# Shaping a nanobody against a winged helix-turn-helix protein

The target is a DNA-binding winged helix-turn-helix protein from Sphingomonadales, or possibly one domain of it. Its site consists mostly of strands and loops, mixing hydrophobic and charged side chains.

Target sequence: MYYQPMLVRPVVSIAPFSLPIPAGDPGGKTIAFGEFLAIPAARSLTRRGEPIDIGGRAFDLLIALLRRRGTIVTKQEIMRQVWPSTVVDEGNLRFQMAALRKLLGNDRDMIKTVSGRGYVLIDDRRLLG

Starting nanobody: QVQLVESGGGLAQAGGSLRLSCAASGRTFDLLLMAWFRQPPGKEREFVAAGLWLAGKTYYADSVKGRFTISRDNAKNTVYLQMNSLKPEDTAVYYCAASSTVGSLREEYFQYWGQGTQVTVSS

Here is the predicted structure of the unmutated complex.
């Protein structure tokens, strides 16, 4: 005799597959978050259609977070993606993070620091549908 | 790797209160979103409440807004559902759920689930 949730089992009994989205997503699509639109192929960021000047490393940082939005991305994972061929320290990441947050203005709180772990980009407006 | 255990269910009278607890154990550092769902008799499981503590946000289904409160004990990895002004239609099996990803409040986006605790509200 089977009845819904317990007899079928909760849908997910495994940890989420927090599979990293590969750098250079082959979709080439735009990424919408908050009032922003990022276009990875064009390396452009706009807010409500207005261009935002953003440095190359800050843009790479943003894309690393967006491709794994809602998931904690460790400092090491970010550094490998943003500086794949360069040895850098966490000061370099903190500098680019500060620059990125400044560019986001009133939406800077979308990027949360998780002490001892890394960073997560949360667009909680997507939770509501 | 994460275990969720609900408690606090039972029988209540209409207009009464119950407090549900969900104790999380294991690798709880990665949990970003915790929620309560319920399954009324003969119906599909439905969202009740969620907490996104990193952002300081809580979310409620319209049917429980103002009557139910989700909260967390910072010291114990425990999430609560305070249920006030109970109605017979609140009768259901209540499930605690958690996710290490913040994507949606739909049940298929939650990775970890408790076994459920029965709440029965009599007229």
């Amino acid at each position: 005799m089977y009845y819904q949730p317990m007899l079928v089992r909760p849908v997910v009994s495994i940890a989420p597959f927090s599979l990293p989205i590969p750098a250079g997503d082959p979709g080439g699509k735009t990424i919408a978050f908050g009032e922003f639109l990022a276009i990875p192929a064009a390396r452009s960021l706009t807010r409500r259609g207005e261009p935002i000047d953003i440095g190359g490393r800050a843009f790479d940082l943003l894309i690393a977070l967006l491709r794994r939005r809602g998931t904690i991305v460790t400092k090491q994972e970010i550094m490998r993606q943003v500086w794949p061929s360069t040895v850098v320290d966490e000061g370099n990441l903190r500098f680019q993070m500060a620059a990125l947050r400044k560019l986001l203005g009133n939406d800077r709180d979308m990027i949360k620091t998780v002490s001892g772990r890394g960073y997560v980009l949360i667009d909680d407006r997507r939770l509501l549908g | 790797q994460v275990q969720l255990v609900e408690s606090g269910g039972g029988l209540a009278q209409a207009g009464g209160s119950l407090r549900l607890s969900c104790a999380a154990s294991g690798r709880t550092f990665d949990l970003l979103l915790m929620a309560w769902f319920r399954q009324p008799p003969g119906k599909e499981r439905e969202f009740v409440a969620a907490g996104l503590w990193l952002a300081g946000k809580t979310y409620y289904a319209d049917s429980v807004k103002g009557r139910f409160t989700i909260s967390r004990d910072n010291a114990k990895n425990t999430v609560y559902l305070q249920m006030n002004s109970l109605k017979p239609e609140d009768t259901a099996v209540y499930y605690c759920a958690a996710s290490s990803t913040v994507g949606s409040l739909r049940e298929e986006y939650f990775q970890y689930w408790g076994q459920g605790t029965q709440v029965t509200v009599s007229s």

Every structure and outcome here is computed, and none is measured in a lab. Numbering runs sequentially along each chain, with no antibody scheme. Residues belong to the nanobody unless marked as the target's. Each trial modifies the baseline, the best design so far, and is compared with it.

## 1. L32->Y and L52->I

Is binding impaired by L32->Y with L52->I?

Prediction: Yes, severely. In the baseline, L32 in CDR1 rests against target I72, and L52 in CDR2 against target I122. The variant cannot be placed reliably. Either new shape may spoil a hydrophobic fit, but their effects cannot be separated.

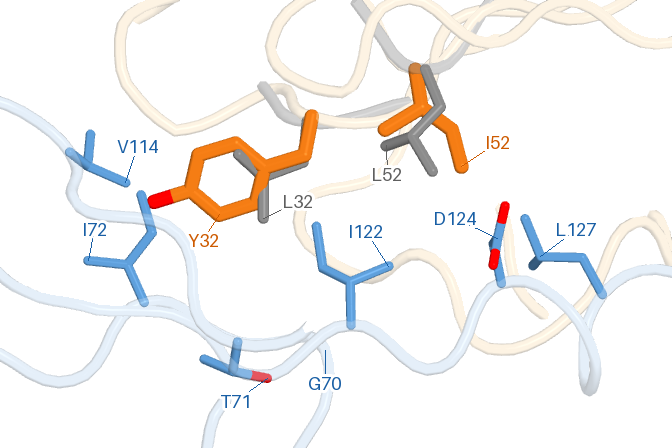
L32->Y and L52->I laid onto the baseline pose near target I72 and I122, with old side chains gray, new ones orange and target residues blue. The close-ups each come from a single predicted structure, whose polar contacts are dashed; only those that persist from model to model count as bonds in the text.

## 2. Y112->F

Does Y112->F do anything to binding at all?

Prediction: Not really, it's neutral. The pose moves, but neither ring at this CDR3 position holds a steady target contact, so the hydroxyl seems dispensable. The baseline stands.

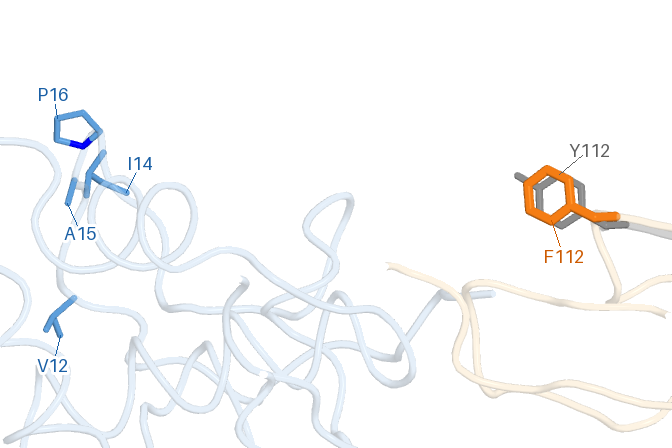
Y112->F with target V12, I14, A15 and P16.

## 3. A55->Y and Q111->M

Evaluate A55->Y with Q111->M: better binder, worse binder, or equivalent?

Prediction: A far worse binder. A55 in CDR2 grazes target K112, while Q111 in CDR3 has no stable partner. The variant has no dependable pose. A rigid ring at 55 may crowd the interface, though that substitution is not tested alone.

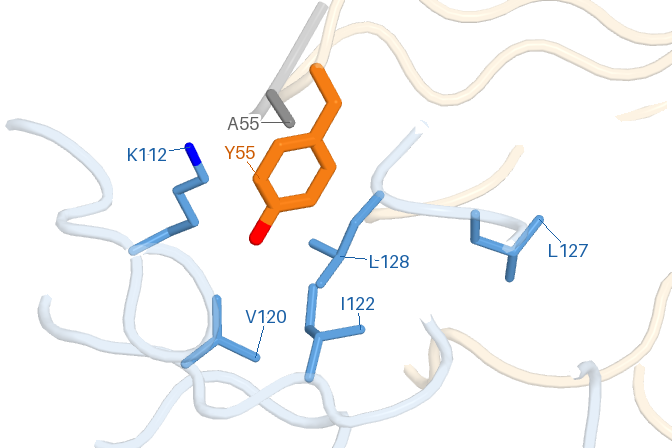
A55->Y with target K112, V120 and I122.

## 4. L105->V

Does the nanobody bind better with L105->V?

Prediction: Yes, better. L105 in CDR3 leans on target L127. Valine contacts both target L127 and L128, and forms a backbone hydrogen bond with the former. As the pose adjusts, L33 meets target L127, framework F47 meets target L128 and Y59 packs against target D124, while V102 leaves target L127. The shorter side chain probably lets this target loop settle closer. This becomes the baseline.

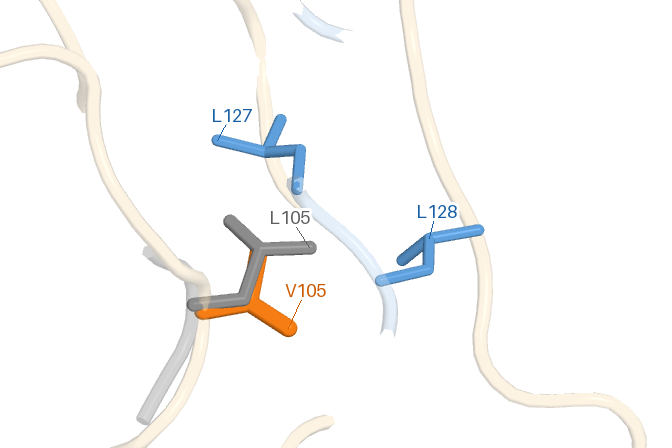
L105->V with target L127 and L128.

## 5. D30->Y and L32->M

Is binding lost with D30->Y and L32->M?

Prediction: Yes, binding declines. In CDR1, the salt bridge from D30 to target R117 gives way to a glancing tyrosine contact. In the shifted pose, M32 reaches target V120 and I122 as well as I72, and T101 hydrogen-bonds to the backbone of target G70. These additions apparently fail to compensate.

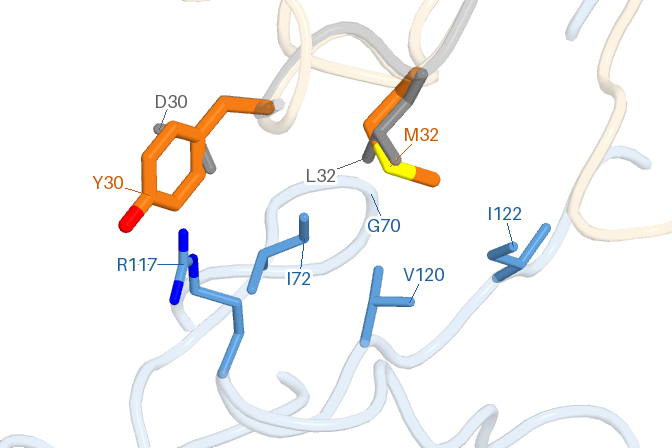
D30->Y and L32->M near target I72 and R117, with the old binder laid onto the new pose.

## 6. T101->S

Is binding impaired by T101->S?

Prediction: No, it's preserved. T101 in CDR3 hydrogen-bonds to target T71, whereas serine only brushes target G70 and T71. That bond seems to contribute little. The baseline keeps threonine.

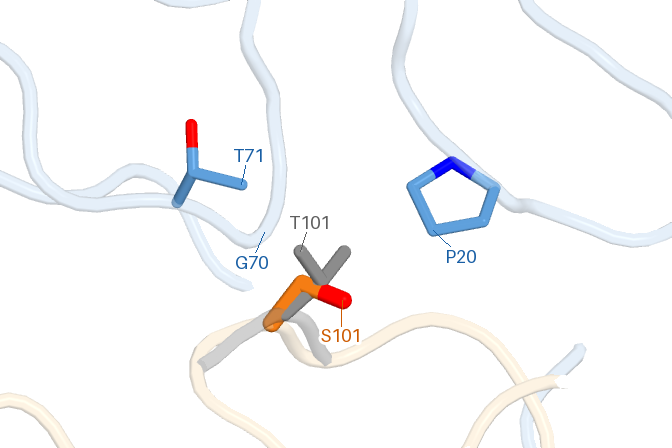
T101->S with target G70 and T71.

## 7. S100->D and T101->Q

Do S100->D and T101->Q do anything to binding?

Prediction: Not really, the pair is neutral. Position 100 in CDR3 stays at the fringe, near target G70. Glutamine trades threonine's hydrogen bond to target T71 for packing, suggesting a tolerant edge. Neither substitution is kept.

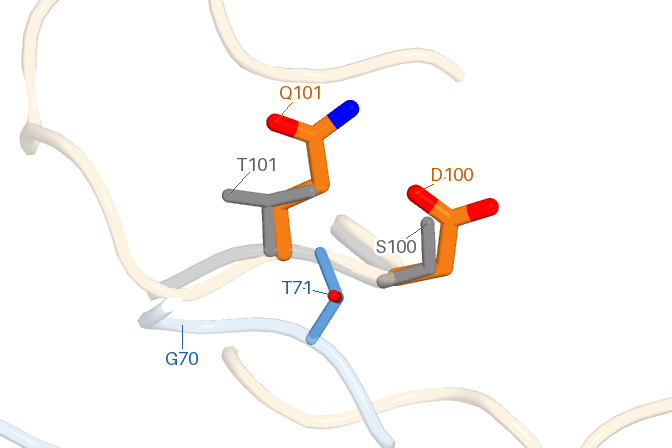
S100->D and T101->Q with target G70 and T71.

## 8. D30->E

Evaluate D30->E: better, worse, or equivalent?

Prediction: Equivalent. The longer acid loses the salt bridge to target R117, but the pose shifts and the backbone of F29 hydrogen-bonds to that arginine, perhaps offsetting the loss. D30 stays.

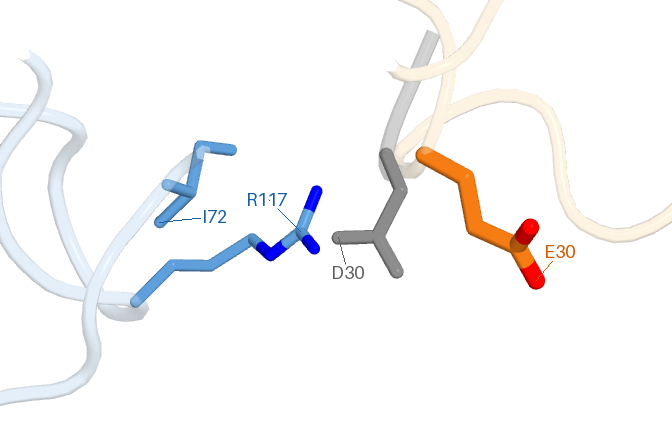
D30->E with target I72 and R117.

## 9. L54->P

Does the nanobody bind better with L54->P?

Prediction: No, far worse. L54 in CDR2 lies against target strand residues K112 and V114. Proline holds neither, and in the altered pose L33 loses target L127. Proline lacks leucine's reach and may also distort the loop.

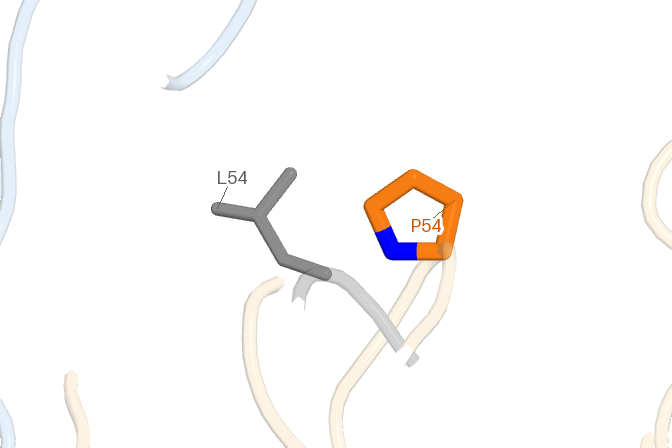
L54->P, with the old binder laid onto the new pose and no target residue close enough to draw.

## 10. L54->G

Is binding lost with L54->G?

Prediction: Yes, it declines sharply. Glycine replaces leucine's packing with a backbone hydrogen bond to target S115. The nanobody shifts, gaining contacts through L52 and T101 but losing the D30 salt bridge and the hold of L33 and F47 on target L127 and L128. Together with proline, this suggests that leucine's side chain anchors the pose.

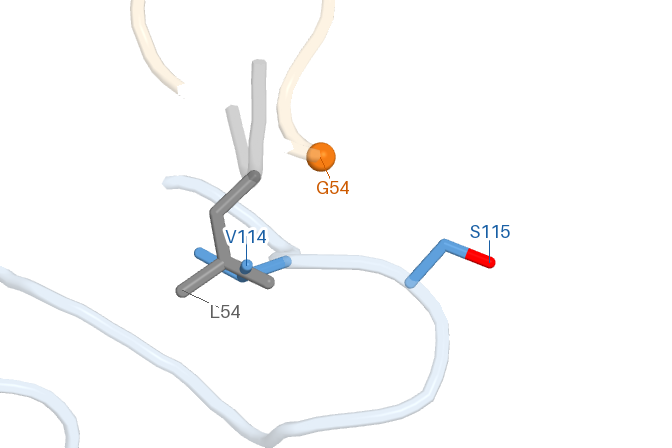
L54->G near target V114 and S115, with the old binder laid onto the new pose.

## 11. Y59->M and S100->T

Is binding impaired by Y59->M with S100->T?

Prediction: Yes, greatly. Y59 in CDR2 hydrogen-bonds to target D124 and packs against target D124, L127 and L128. Methionine retains only target L127. The pose moves, and L33, F47 and V105 lose interactions with the same loop. Position 100 remains peripheral, making tyrosine's removal the likelier cause.

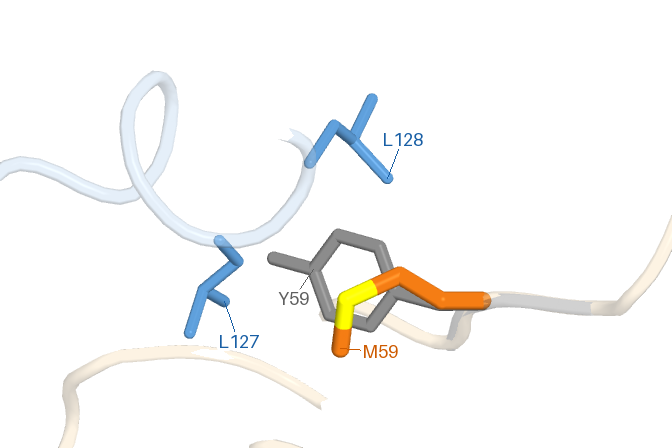
Y59->M near target L127 and L128, with the old binder laid onto the new pose.

## 12. L32->F

Does L32->F do anything to binding at all?

Prediction: Yes, it weakens it drastically. Leucine fits against target I72, but phenylalanine yields no trustworthy pose. Both are hydrophobic, so the ring's bulk or shape is the probable problem, as it may be for tyrosine in trial 1.

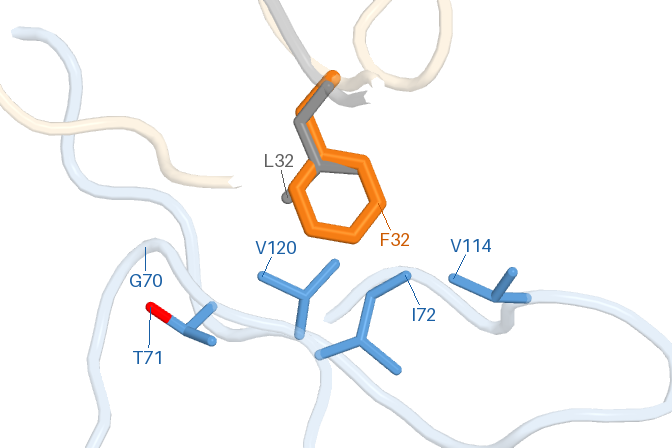
L32->F laid onto the baseline pose near target T71, I72 and V120.

## 13. L32->T and S100->H

Evaluate L32->T with S100->H: better, worse, or equivalent?

Prediction: A worse binder. Threonine still meets target I72, and histidine, like serine, only skims target G70 and T71. The pose shifts, adding contacts through F29 and T101 but parting L54 from target K112. Smaller, more polar threonine may suit target I72 less well, though histidine could share responsibility.

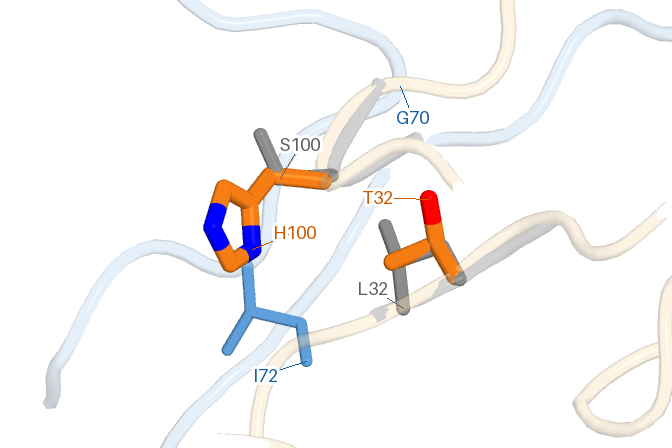
L32->T and S100->H near target G70 and I72, with the old binder laid onto the new pose.

## 14. D30->T and L52->R

Does the nanobody bind better with D30->T and L52->R?

Prediction: No, far worse. The pair removes the acid facing target R117 and puts a charge where leucine meets hydrophobic target I122. Either could be costly, and there is no reliable pose to distinguish them.

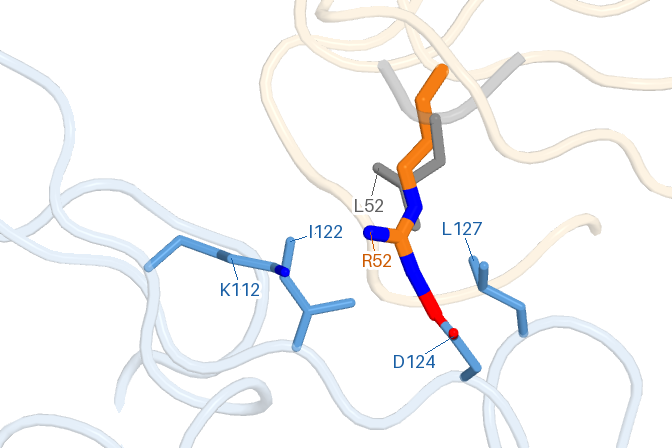
L52->R with target K112, I122 and D124.

## 15. Y59->E and G103->S

Is binding lost with Y59->E and G103->S?

Prediction: Yes, it falls steeply. Of tyrosine's partners, glutamate keeps only target L128, and its charge may repel target D124. Position 103 in CDR3 grazes target R126 and L127 before and after, so suspicion falls on position 59.

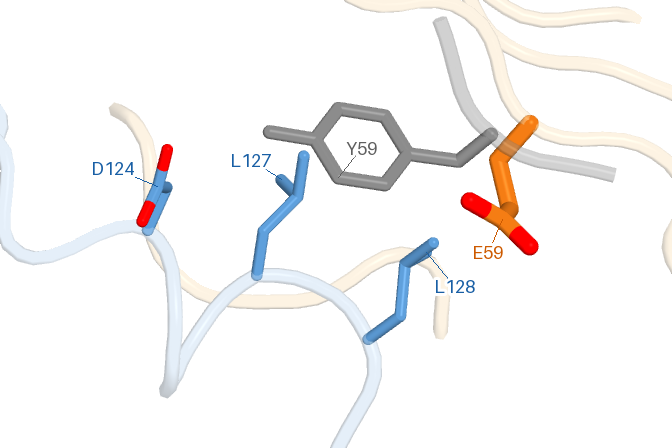
Y59->E with target D124, L127 and L128.

## 16. F29->D and G103->Q

Is binding impaired by F29->D with G103->Q?

Prediction: Not at all; it's enhanced. In CDR1, phenylalanine's packing against target R117 becomes a light touch from aspartate, whose charge may suit the arginine. Glutamine reaches further than glycine and hydrogen-bonds to the backbone of target R69. Either could explain the gain, and both join the baseline.

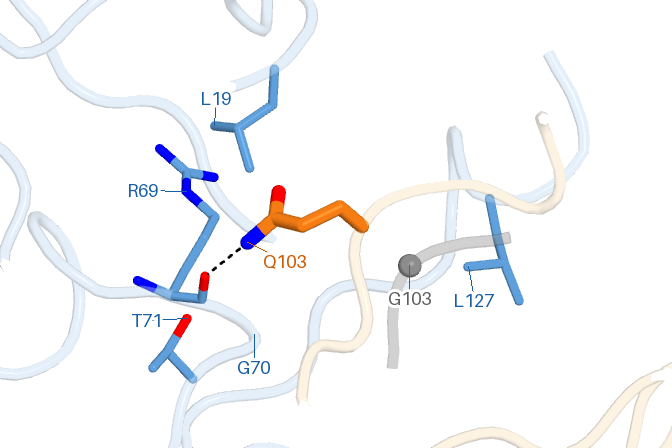
G103->Q with target R69, G70 and L127.

## 17. Y59->V and R106->E

Do Y59->V and R106->E do anything to binding?

Prediction: Yes, they weaken it greatly. Valine keeps target L128 but loses target D124 and L127. As the pose moves, F47 and V105 release target L128, and the V105 backbone bond breaks. Position 106 in CDR3 has no lasting contact either way, which again implicates the missing tyrosine.

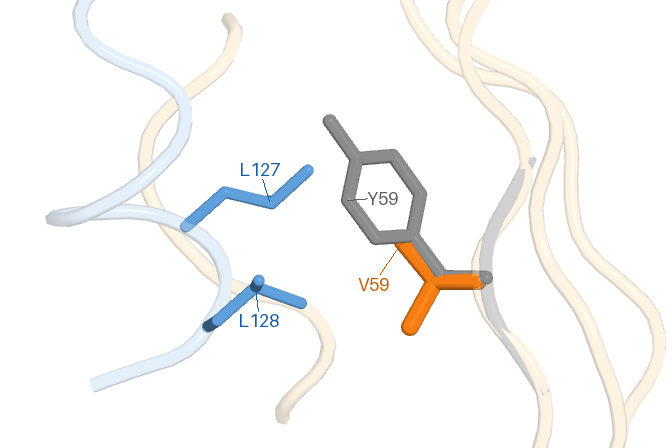
Y59->V near target L127 and L128, with the old binder laid onto the new pose.

## 18. A55->M and T101->R

Evaluate A55->M with T101->R: better, worse, or equivalent?

Prediction: A better binder. Marginal contacts become packing: M55 against target K112 and I122, and R101 against target G70 and T71. L54 regains target V114, although Q103 loses its bond to target R69. Long, flexible side chains may fill gaps here, but neither can be credited alone. Both are kept.

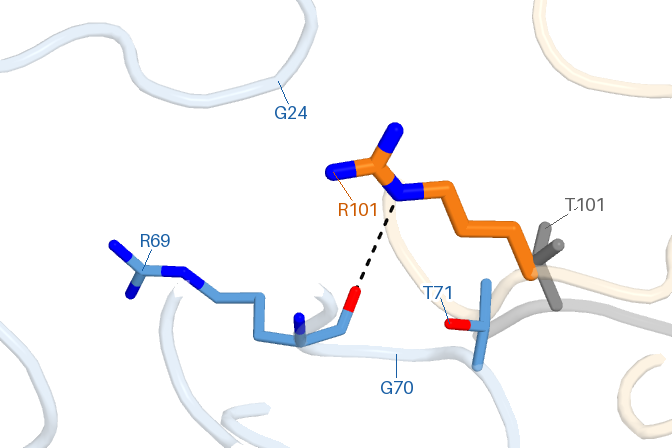
T101->R with target R69, G70 and T71.

## What the target wants

The best design carries F29->D, A55->M, T101->R, G103->Q and L105->V. It is predicted to bind far better than the start, with a confidently modelled interface.

Final sequence: QVQLVESGGGLAQAGGSLRLSCAASGRTDDLLLMAWFRQPPGKEREFVAAGLWLMGKTYYADSVKGRFTISRDNAKNTVYLQMNSLKPEDTAVYYCAASSRVQSVREEYFQYWGQGTQVTVSS

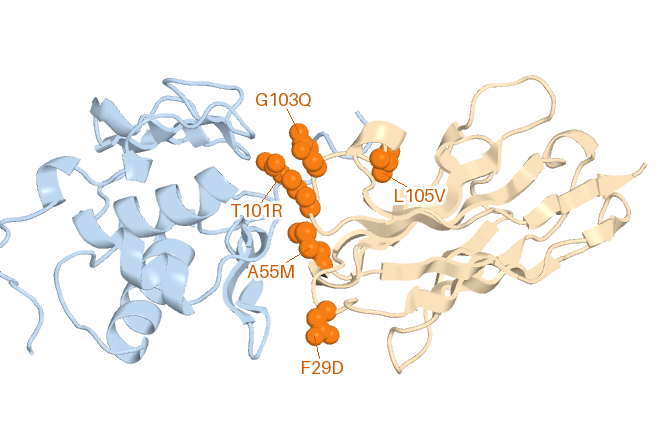
The final complex, with the target pale blue, the nanobody pale orange and the substituted side chains as orange spheres.

The predictions favor leucines at 32, 52 and 54, covering target I72, I122, K112 and V114. They favor tyrosine at 59, offering a hydroxyl to target D124 and a ring to target L127 and L128, supported by L33, F47 and a compact valine at 105. Backbone hydrogen bonds join V102 to target G70 and V105 to target L127. Salt bridges link K57 to target D124 and D30 to target R117, though glutamate serves about equally at 30.

Around this core, positions 100 and 101 tolerate several polar residues. Aspartate at 29 with glutamine at 103, and methionine at 55 with arginine at 101, are favored as pairs. The predictions argue against an aromatic ring at 32 and against glycine or proline at 54. On the weaker evidence of paired substitutions, they also discourage arginine at 52, tyrosine at 55 and replacing Y59.